# A minibinder against a Ralstonia DUF4376 protein

The surface this binder covers runs from loops and strands near the target's N-terminus onto neighboring helices. The target is a DUF4376 domain-containing protein from unclassified Ralstonia, and the binder is a helical miniprotein of 90 residues.

Target sequence: MESIYMEMPLLGLLVNGVYARGDAVPNDRDNPVWREYLEFLKRGGEPLPFDPTMEWTDGRWVENRARKAERFATLKSAQIEKMRIACETALVAGFISSALGSARTYPSQDADQRNFLNAALGAEGQSPSWSTPLWSSDEEGWSLTDHTAAQVQQVNADWLAHRVAAQQKYADLIARINAATSIAEVQAIDW

Starting binder: MSKKEKKMKKRLEKLEEEFDNAYLFFFWIMDREPDEEYLKSILEEVLEVMEELMEEAREKFKDDPEGKRVIEEMERQYEEAREAYEERFG

Computed backbone of the complex, before any changes:
């Protein structure tokens, strides 16, 4: 037999009652419906988890399909936005390049990205003796170090690879979210 | 990701879940509790819970990009709930 009871959500530190046959029943020992619920629990009964898309109809809890669809669409949209933020965070978190002969971290905030583009344009057609300084870091900290034209192009290529990898991951994740058919599937998809 | 970062990510997710439950409950009960005085007291308590969750989120996660997203959504939902409360009981 399906439960006539559905949990109220935990609000702060207290359980405020239960939903019985669609009605809110307060946590009040003088309420006979609340006392019946307590006996149901003592017998090992389990209420349905809180689900605001449910309604009591014809002696049972049934889904309100419009509310379910709205909630599902909202959760998909929120999860996609979470992935967009994660992708953006990854893009600006810096990237690794060994252009100087060892692995170094290059900054990738918006201004840094513009600086790499400007450096790459400035490096076109330059002699082996040309150089321009770029910031990078290792275990010792940040330093401003000259890069040859070839080294600048390698840093730019490594930035492109970093961006493409992050953007491809984002595209793959949002495709999975859009294809998901349950709230649980949507919420299981993470960066 | 460090152990501290995983713990903080888990806490933010819990705050988001609890707030979402409070928001959904707020609008669910508004149409189902016939005793207007009892309803008012329930909704006031739900608003307080929402405020406490927002305060913790702002305190711990204001500089985190995902935290900013969560806080912005909480603020939008709280404003909606507050507006509905004032319309009903103002």
């Amino acid at each position: 037999m399906e439960s006539i009871y559905m949990e109220m959500p935990l609000l702060g530190l207290l359980v405020n009652g239960v939903y019985a046959r669609g009605d809110a029943v307060p946590n009040d020992r003088d309420n006979p419906v609340w006392r019946e619920y307590l006996e149901f629990l003592k017998r090992g009964g389990e209420p349905l988890p809180f689900d605001p898309t449910m309604e009591w109809t014809d002696g049972r809890w049934v889904e309100n399909r419009a509310r379910k669809a709205e909630r599902f669409a909202t959760l998909k949209s929120a999860q996609i936005e979470k992935m967009r933020i994660a992708c953006e965070t990854a893009l600006v978190a810096g990237f690794i390049s060994s252009a100087l002969g060892s692995a170094r971290t290059y900054p990738s905030q918006d201004a840094d990205q513009r600086n790499f583009l400007n450096a790459a344009l400035g490096a076109e057609g330059q002699s082996p003796s040309w150089s321009t300084p770029l910031w990078s870091s290792d275990e010792e900290g940040w330093s401003l170090t000259d890069h040859t034209a070839a080294q600048v192009q390698q840093v730019n290529a490594d930035w492109l690879a970093h961006r493409v990898a992050a953007q491809q991951k984002y595209a793959d994740l949002i495709a999975r979210i859009n294809a998901a058919t349950s709230i649980a599937e949507v919420q299981a998809i993470d960066w | 990701m460090s152990k501290k970062e995983k713990k903080m990510k888990k806490r933010l997710e819990k705050l988001e879940e609890e707030f979402d439950n409070a928001y959904l409950f707020f609008f669910w009960i508004m149409d189902r509790e016939p005793d207007e005085e009892y309803l008012k007291s329930i909704l006031e308590e739900v608003l307080e819970v929402m405020e406490e969750l927002m305060e913790e989120a702002r305190e711990k996660f204001k500089d985190d990009p995902e935290g900013k997203r969560v806080i912005e959504e909480m603020e939008r939902q709280y404003e909606e709930a507050r507006e509905a409360y004032e319309e009903r009981f103002g």

All structures and outcomes here come from computed comparisons rather than measurements. Each design makes a few swaps in the incumbent, the best binder so far, and is judged against it. Residues belong to the binder unless marked as the target's.

## Helix 1 and its neighbors

Problem: The starting binder has no reliable modelled pose, so its contacts are unknown. Is N21R+F25Y, in helix 1, harmful or helpful to the complex?

Solution: Harmful, by prediction. The pose remains uncertain, leaving no contacts to explain why. The start stays the incumbent.

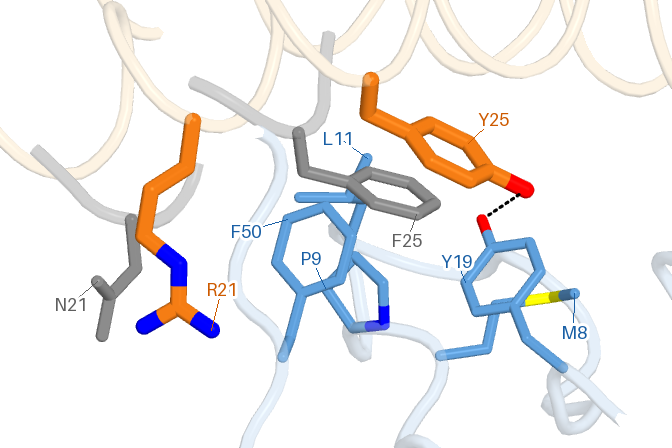
N21R+F25Y near target P9, Y19 and F50, with old side chains gray, new ones orange and target residues blue. Only one of the repeated predictions is pictured each time, with dashes for its possible hydrogen bonds; some don't hold up in repeat predictions, and the text doesn't count them.

Problem: D31E+E66F+R69Y lengthens an acid in helix 1 and makes two charged helix 3 positions aromatic. Plainly, does it help or harm binding?

Solution: It helps greatly in the model and becomes the incumbent. A definite pose appears: E31 forms a salt bridge with target R67, F66 lies against target K82, I85 and A86, and Y69 against target E81, K82 and I85. The rings plausibly suit the isoleucine and the carbon stems of its charged neighbors, though no swap earns sole credit.

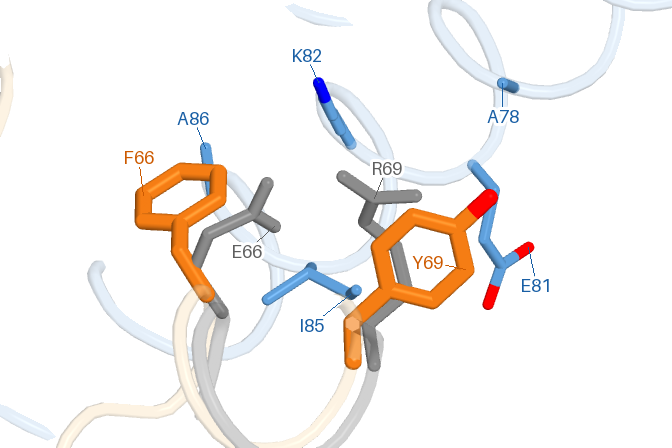
E66F+R69Y beside target E81, K82, I85 and A86.

## Position 69 and the target helix

Problem: W28, in helix 1, rests on target M6, Y19 and P52, and Y69 on target E81, K82 and I85. What is the expected outcome of W28V+Y69N?

Solution: Probably diminished binding. V28 only grazes target P52 and R67, and N69 keeps just target I85. The pose shifts, and F25 leaves target P9. The smaller side chains likely cannot cover what the rings do.

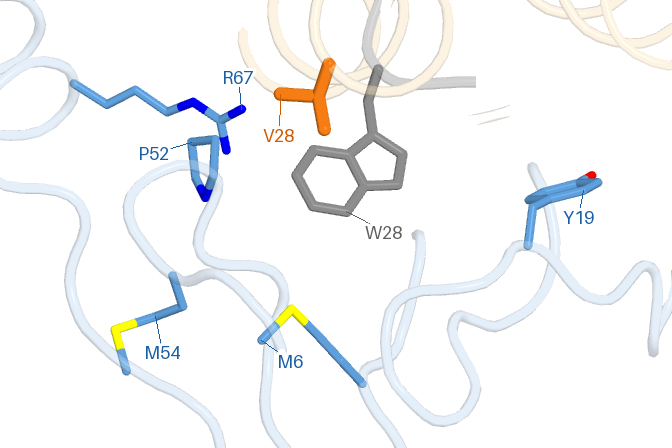
W28V among target M6, Y19, P52 and R67.

Problem: L24 in helix 1 touches target P52, V49 in helix 2 touches target L11, and Y69 lies along the target helix. Is L24E+V49I+Y69R harmful or helpful?

Solution: Predicted to be very harmful. No reliable pose remains. Putting charges at two packing positions is a likelier cause than the conservative V49I.

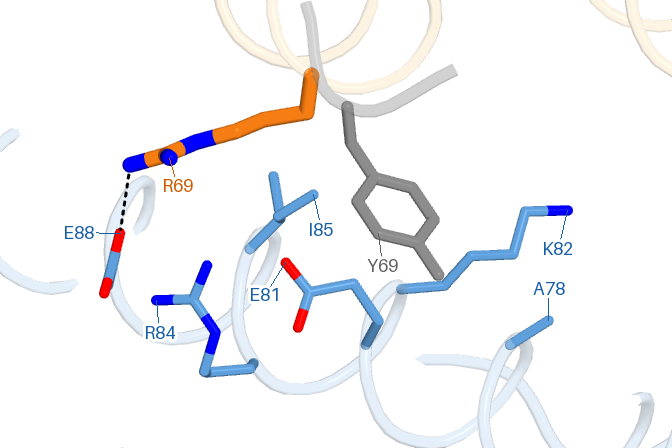
Y69R near target E81, K82, R84 and I85.

Problem: E31 pairs with target R67, while Y69 spans target E81, K82 and I85. Does E31D+Y69L help or harm?

Solution: It harms predicted binding. D31 loses the salt bridge and L69 loses target K82, although L24 gains target R71. Both replacements may simply lack the reach.

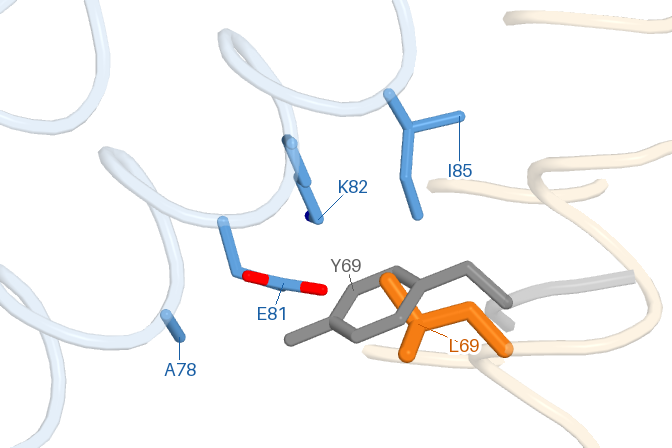
Y69L beside target E81, K82 and I85.

## The polar residues of helix 1

Problem: E16 pairs with target K82, N21 brushes target P9 and F50, and R32 has no regular partner. What is expected of E16W+N21V+R32I?

Solution: Probably weaker binding. V21 settles on target P9 and F50, I32 on target Y19, V46 on target L14 and P65 on target I85. However, W16 finds no partner, E13 takes over the bridge to target K82, Y69 loses that lysine, and F66 loses target A86. The disturbance around the lysine may outweigh the added packing.

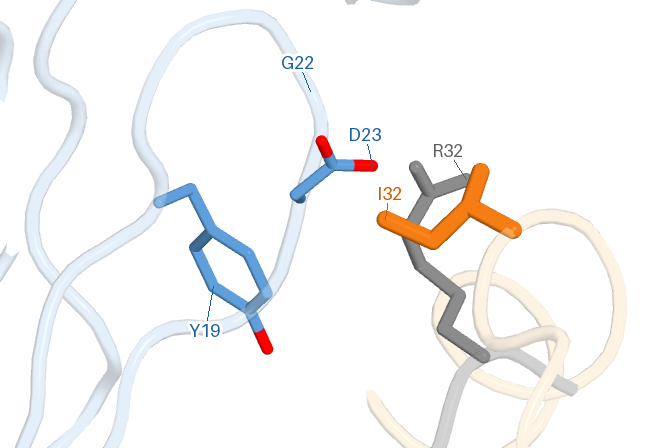
R32I near target Y19, G22 and D23.

Problem: E16 and D20 form salt bridges with target K82 and R71, respectively. Is E16D+D20E harmful or helpful to the complex?

Solution: Harmful, as modelled. The charges are unchanged, yet both bridges vanish. One acid is a carbon shorter and the other a carbon longer, which suggests that these pairs depend on precise placement.

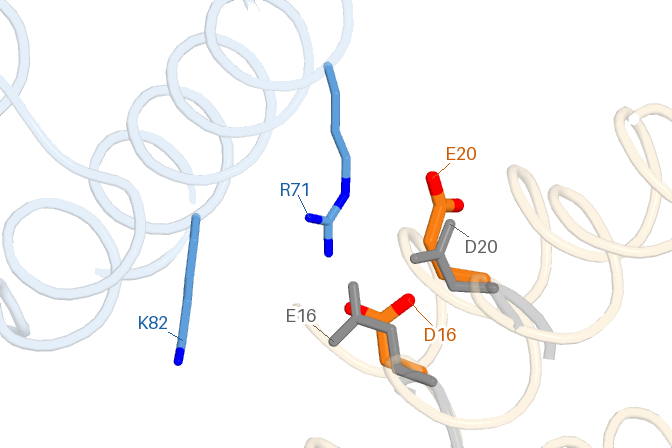
E16D+D20E with target R71 and K82.

## Helix 3 and the rest of the binding face

Problem: E45, in helix 2, leans on target L14, and Y69 on target E81, K82 and I85. Put plainly, does E45K+Y69R help or harm?

Solution: It harms computed binding. R69 bridges to target E81 and keeps target I85, while K45 skims target Y19. The binder shifts, gaining contacts with target L10, L14 and R71 but losing others with target P9, Y19 and P26. The new bridge apparently cannot offset the rearrangement.

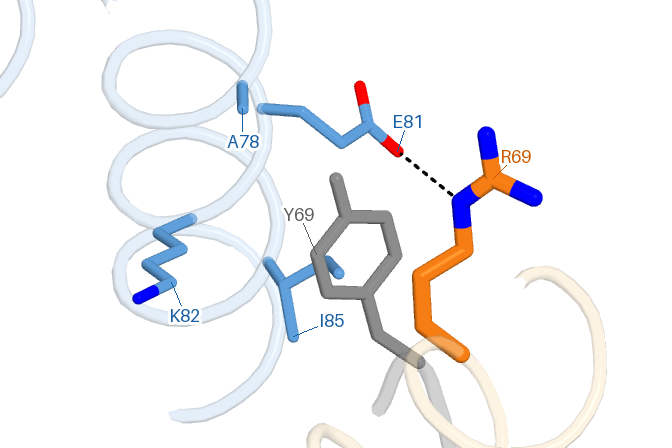
Y69R with target A78, E81, K82 and I85.

Problem: R32 is unpartnered, Y38 in helix 2 covers target P26, and Y69 sits on the target helix. What outcome is expected from R32Q+Y38K+Y69R?

Solution: Probably much weaker binding. Q32 grazes target Y19 and R67, and K38 hydrogen-bonds to the backbone of target A24. R69 touches target I85 but approaches target R84, so repulsion may compound the loss of two rings.

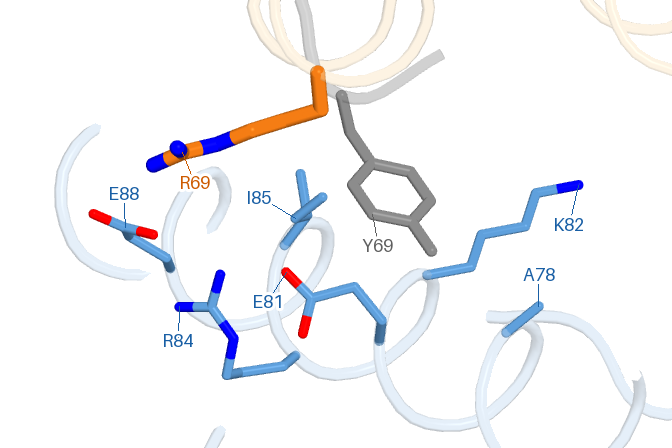
Y69R near target E81, R84, I85 and E88.

Problem: D20 pairs with target R71, while F66 and Y69 share target K82 and I85. Is D20E+F66E+Y69R harmful or helpful?

Solution: Very harmful in the prediction. The binder can no longer be placed with confidence, perhaps because charged groups replace both rings over the target's isoleucine.

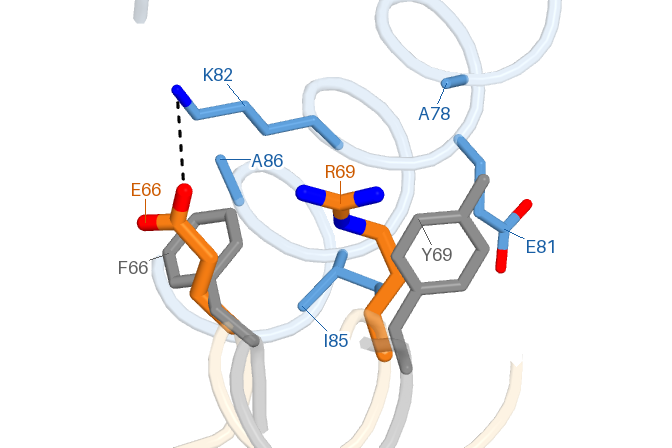
F66E+Y69R beside target E81, K82, I85 and A86.

Problem: F66 covers target K82, I85 and A86, next to Y69 on target E81, K82 and I85. Does F66N+Y69F help or harm?

Solution: It harms modelled binding. F69 keeps the tyrosine's partners and adds target A78, whereas N66 makes only glancing contact with target K82 and I85. The small, polar asparagine is therefore the likelier cause.

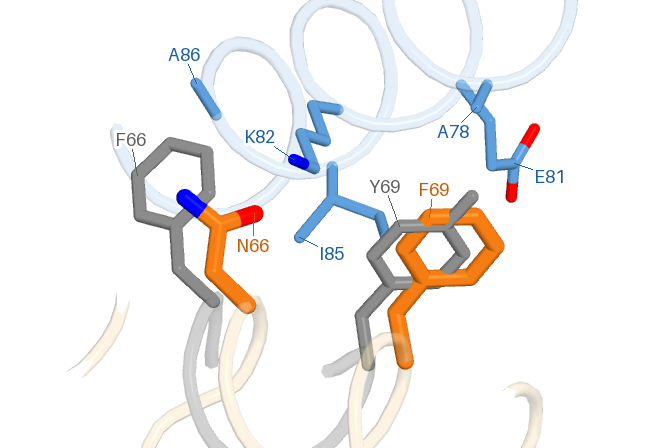
F66N+Y69F with target A78, E81, K82 and I85.

Problem: E16 bridges to target K82, L24 meets target P52, and F66 covers target K82, I85 and A86. What is expected of E16K+L24R+F66V?

Solution: Probably a large loss of binding. No dependable pose survives. In the incumbent's arrangement, K16 would face a like charge and R24 would put a charge on a nonpolar contact; the short V66 may also contribute.

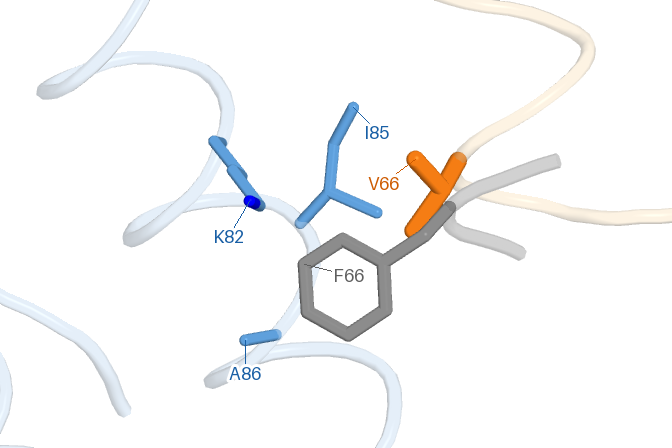
F66V near target K82, I85 and A86.

Problem: N21 lightly contacts target P9 and F50, and F66 rests on target K82, I85 and A86. Is N21E+F66L harmful or helpful?

Solution: Helpful, by prediction, and both swaps enter the new incumbent. E21 fits against target P9 and F50, and W28 also gains target F50. L66 keeps only target K82. Glutamate's longer stem may improve helix 1 packing, but the two effects cannot be separated.

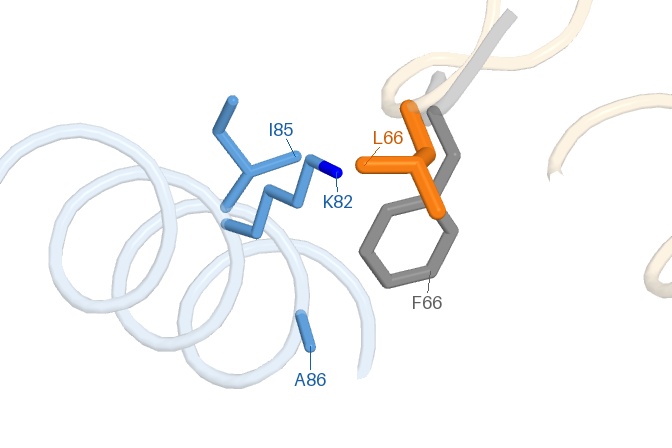
F66L beside target K82, I85 and A86.

## Along helices 1 and 2

Problem: L24 now touches target P52 and R71, R32 lies near the like charge of target R67, and E45 meets target L14. Does L24M+R32E+E45R help or harm?

Solution: Neither, really, in the model, so the incumbent stays. M24 keeps the leucine's partners, E32 removes the like-charge pairing without finding a partner, and R45 brushes target L10 and L11. Small gains and losses may cancel.

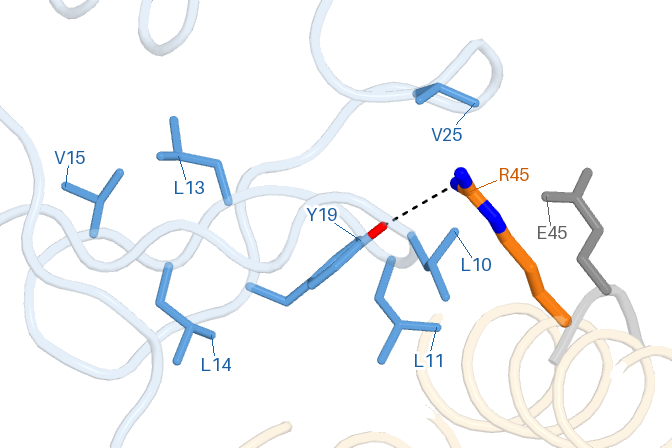
E45R near target L10, L11 and L14.

Problem: D20 pairs with target R71, S41 in helix 2 has no lasting contact, and Y69 spans target E81, K82 and I85. What is the expected outcome of D20E+S41D+Y69R?

Solution: Probably greatly diminished binding. E20 merely skims target R71 and L75, D41 stays unengaged, and R69 bridges to target E81 while touching target I85. That bridge seems a poor exchange for the ring and the D20 pairing.

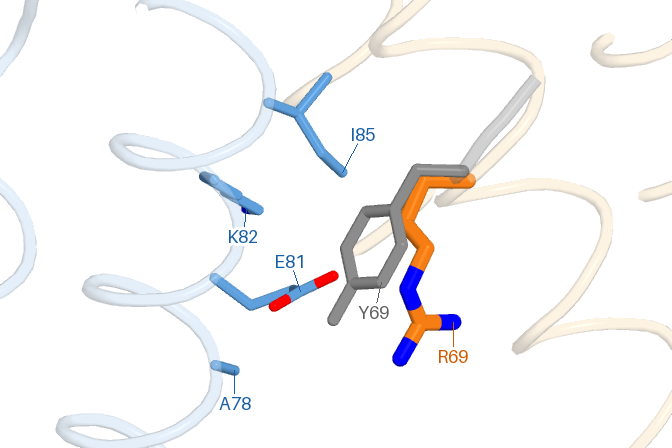
Y69R alongside target E81, K82 and I85.

Problem: In helix 1, K9 bridges to target D190, E13 sits near that same acid, and L24 touches target P52 and R71. Is K9M+E13M+L24V harmful or helpful?

Solution: Harmful, as computed. M9 loses the bridge, M13 grazes target K82, V24 loses target R71, and E21 leaves target F50. New packing of E16 on target K82 and F25 on target V15 apparently does not compensate.

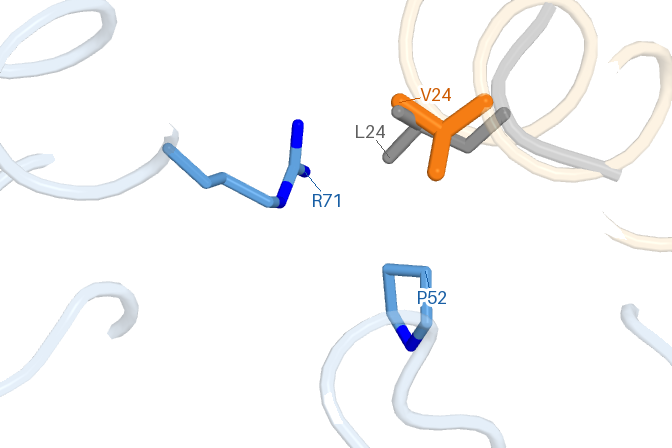
L24V with target P52 and R71.

Problem: E33, in the loop after helix 1, brushes target A24, and E45 rests on target L14. Does E33D+E45F help or harm?

Solution: Neither; predicted binding is about the same, and the incumbent stands. D33 grazes target R21, and F45 lies on target L11. E21 loses target F50, while R32 is no longer close to target R67. These trades may balance out.

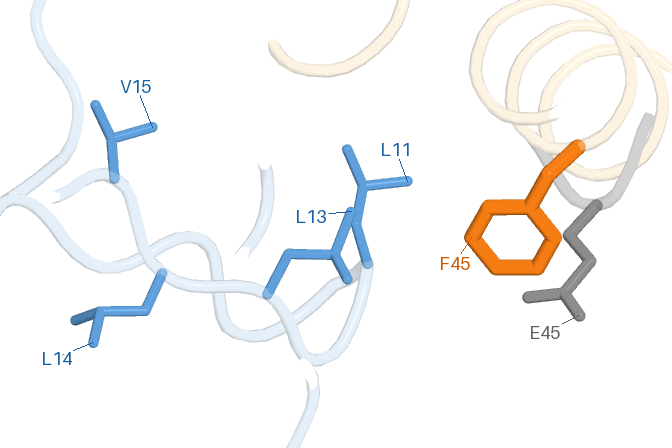
E45F near target L11, L13, L14 and V15.

## The whole interface

The best design carries N21E+D31E+E66L+R69Y. It has a confident modelled interface and is predicted to bind far better than the start.

Final binder: MSKKEKKMKKRLEKLEEEFDEAYLFFFWIMEREPDEEYLKSILEEVLEVMEELMEEAREKFKDDPLGKYVIEEMERQYEEAREAYEERFG

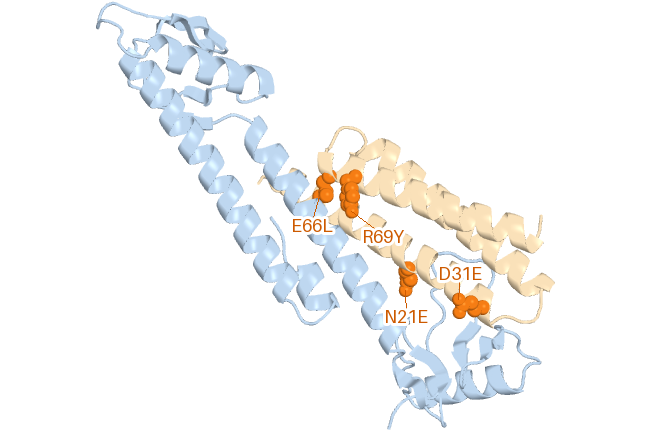
The final complex, with the target pale blue, the binder pale orange and side chains that differ from the start as orange spheres.

The predictions favor a largely nonpolar center on helix 1, where L24, F25, W28 and I29 together cover target M6, M8, P9, Y19, F50 and P52, with E21 adding to the packing. On helix 3, they favor an aromatic ring at 69, over target E81, K82 and I85, and a sizable nonpolar side chain, leucine or phenylalanine, at 66. Helix 2 meets target L11 and L14 through V49 and E45, and position 45 seems fairly tolerant.

Around this packing, the favored charges are complementary and of suitable length: K9 for target D190, E16 for target K82, D20 for target R71 and E31 for target R67. Since swaps always come in groups, each preference is an inference. With that caution, the predictions argue against resizing those acids, shrinking W28, placing a charge at 24 or a polar group at 66, and giving up the ring at 69, even for an arginine that can pair with target E81.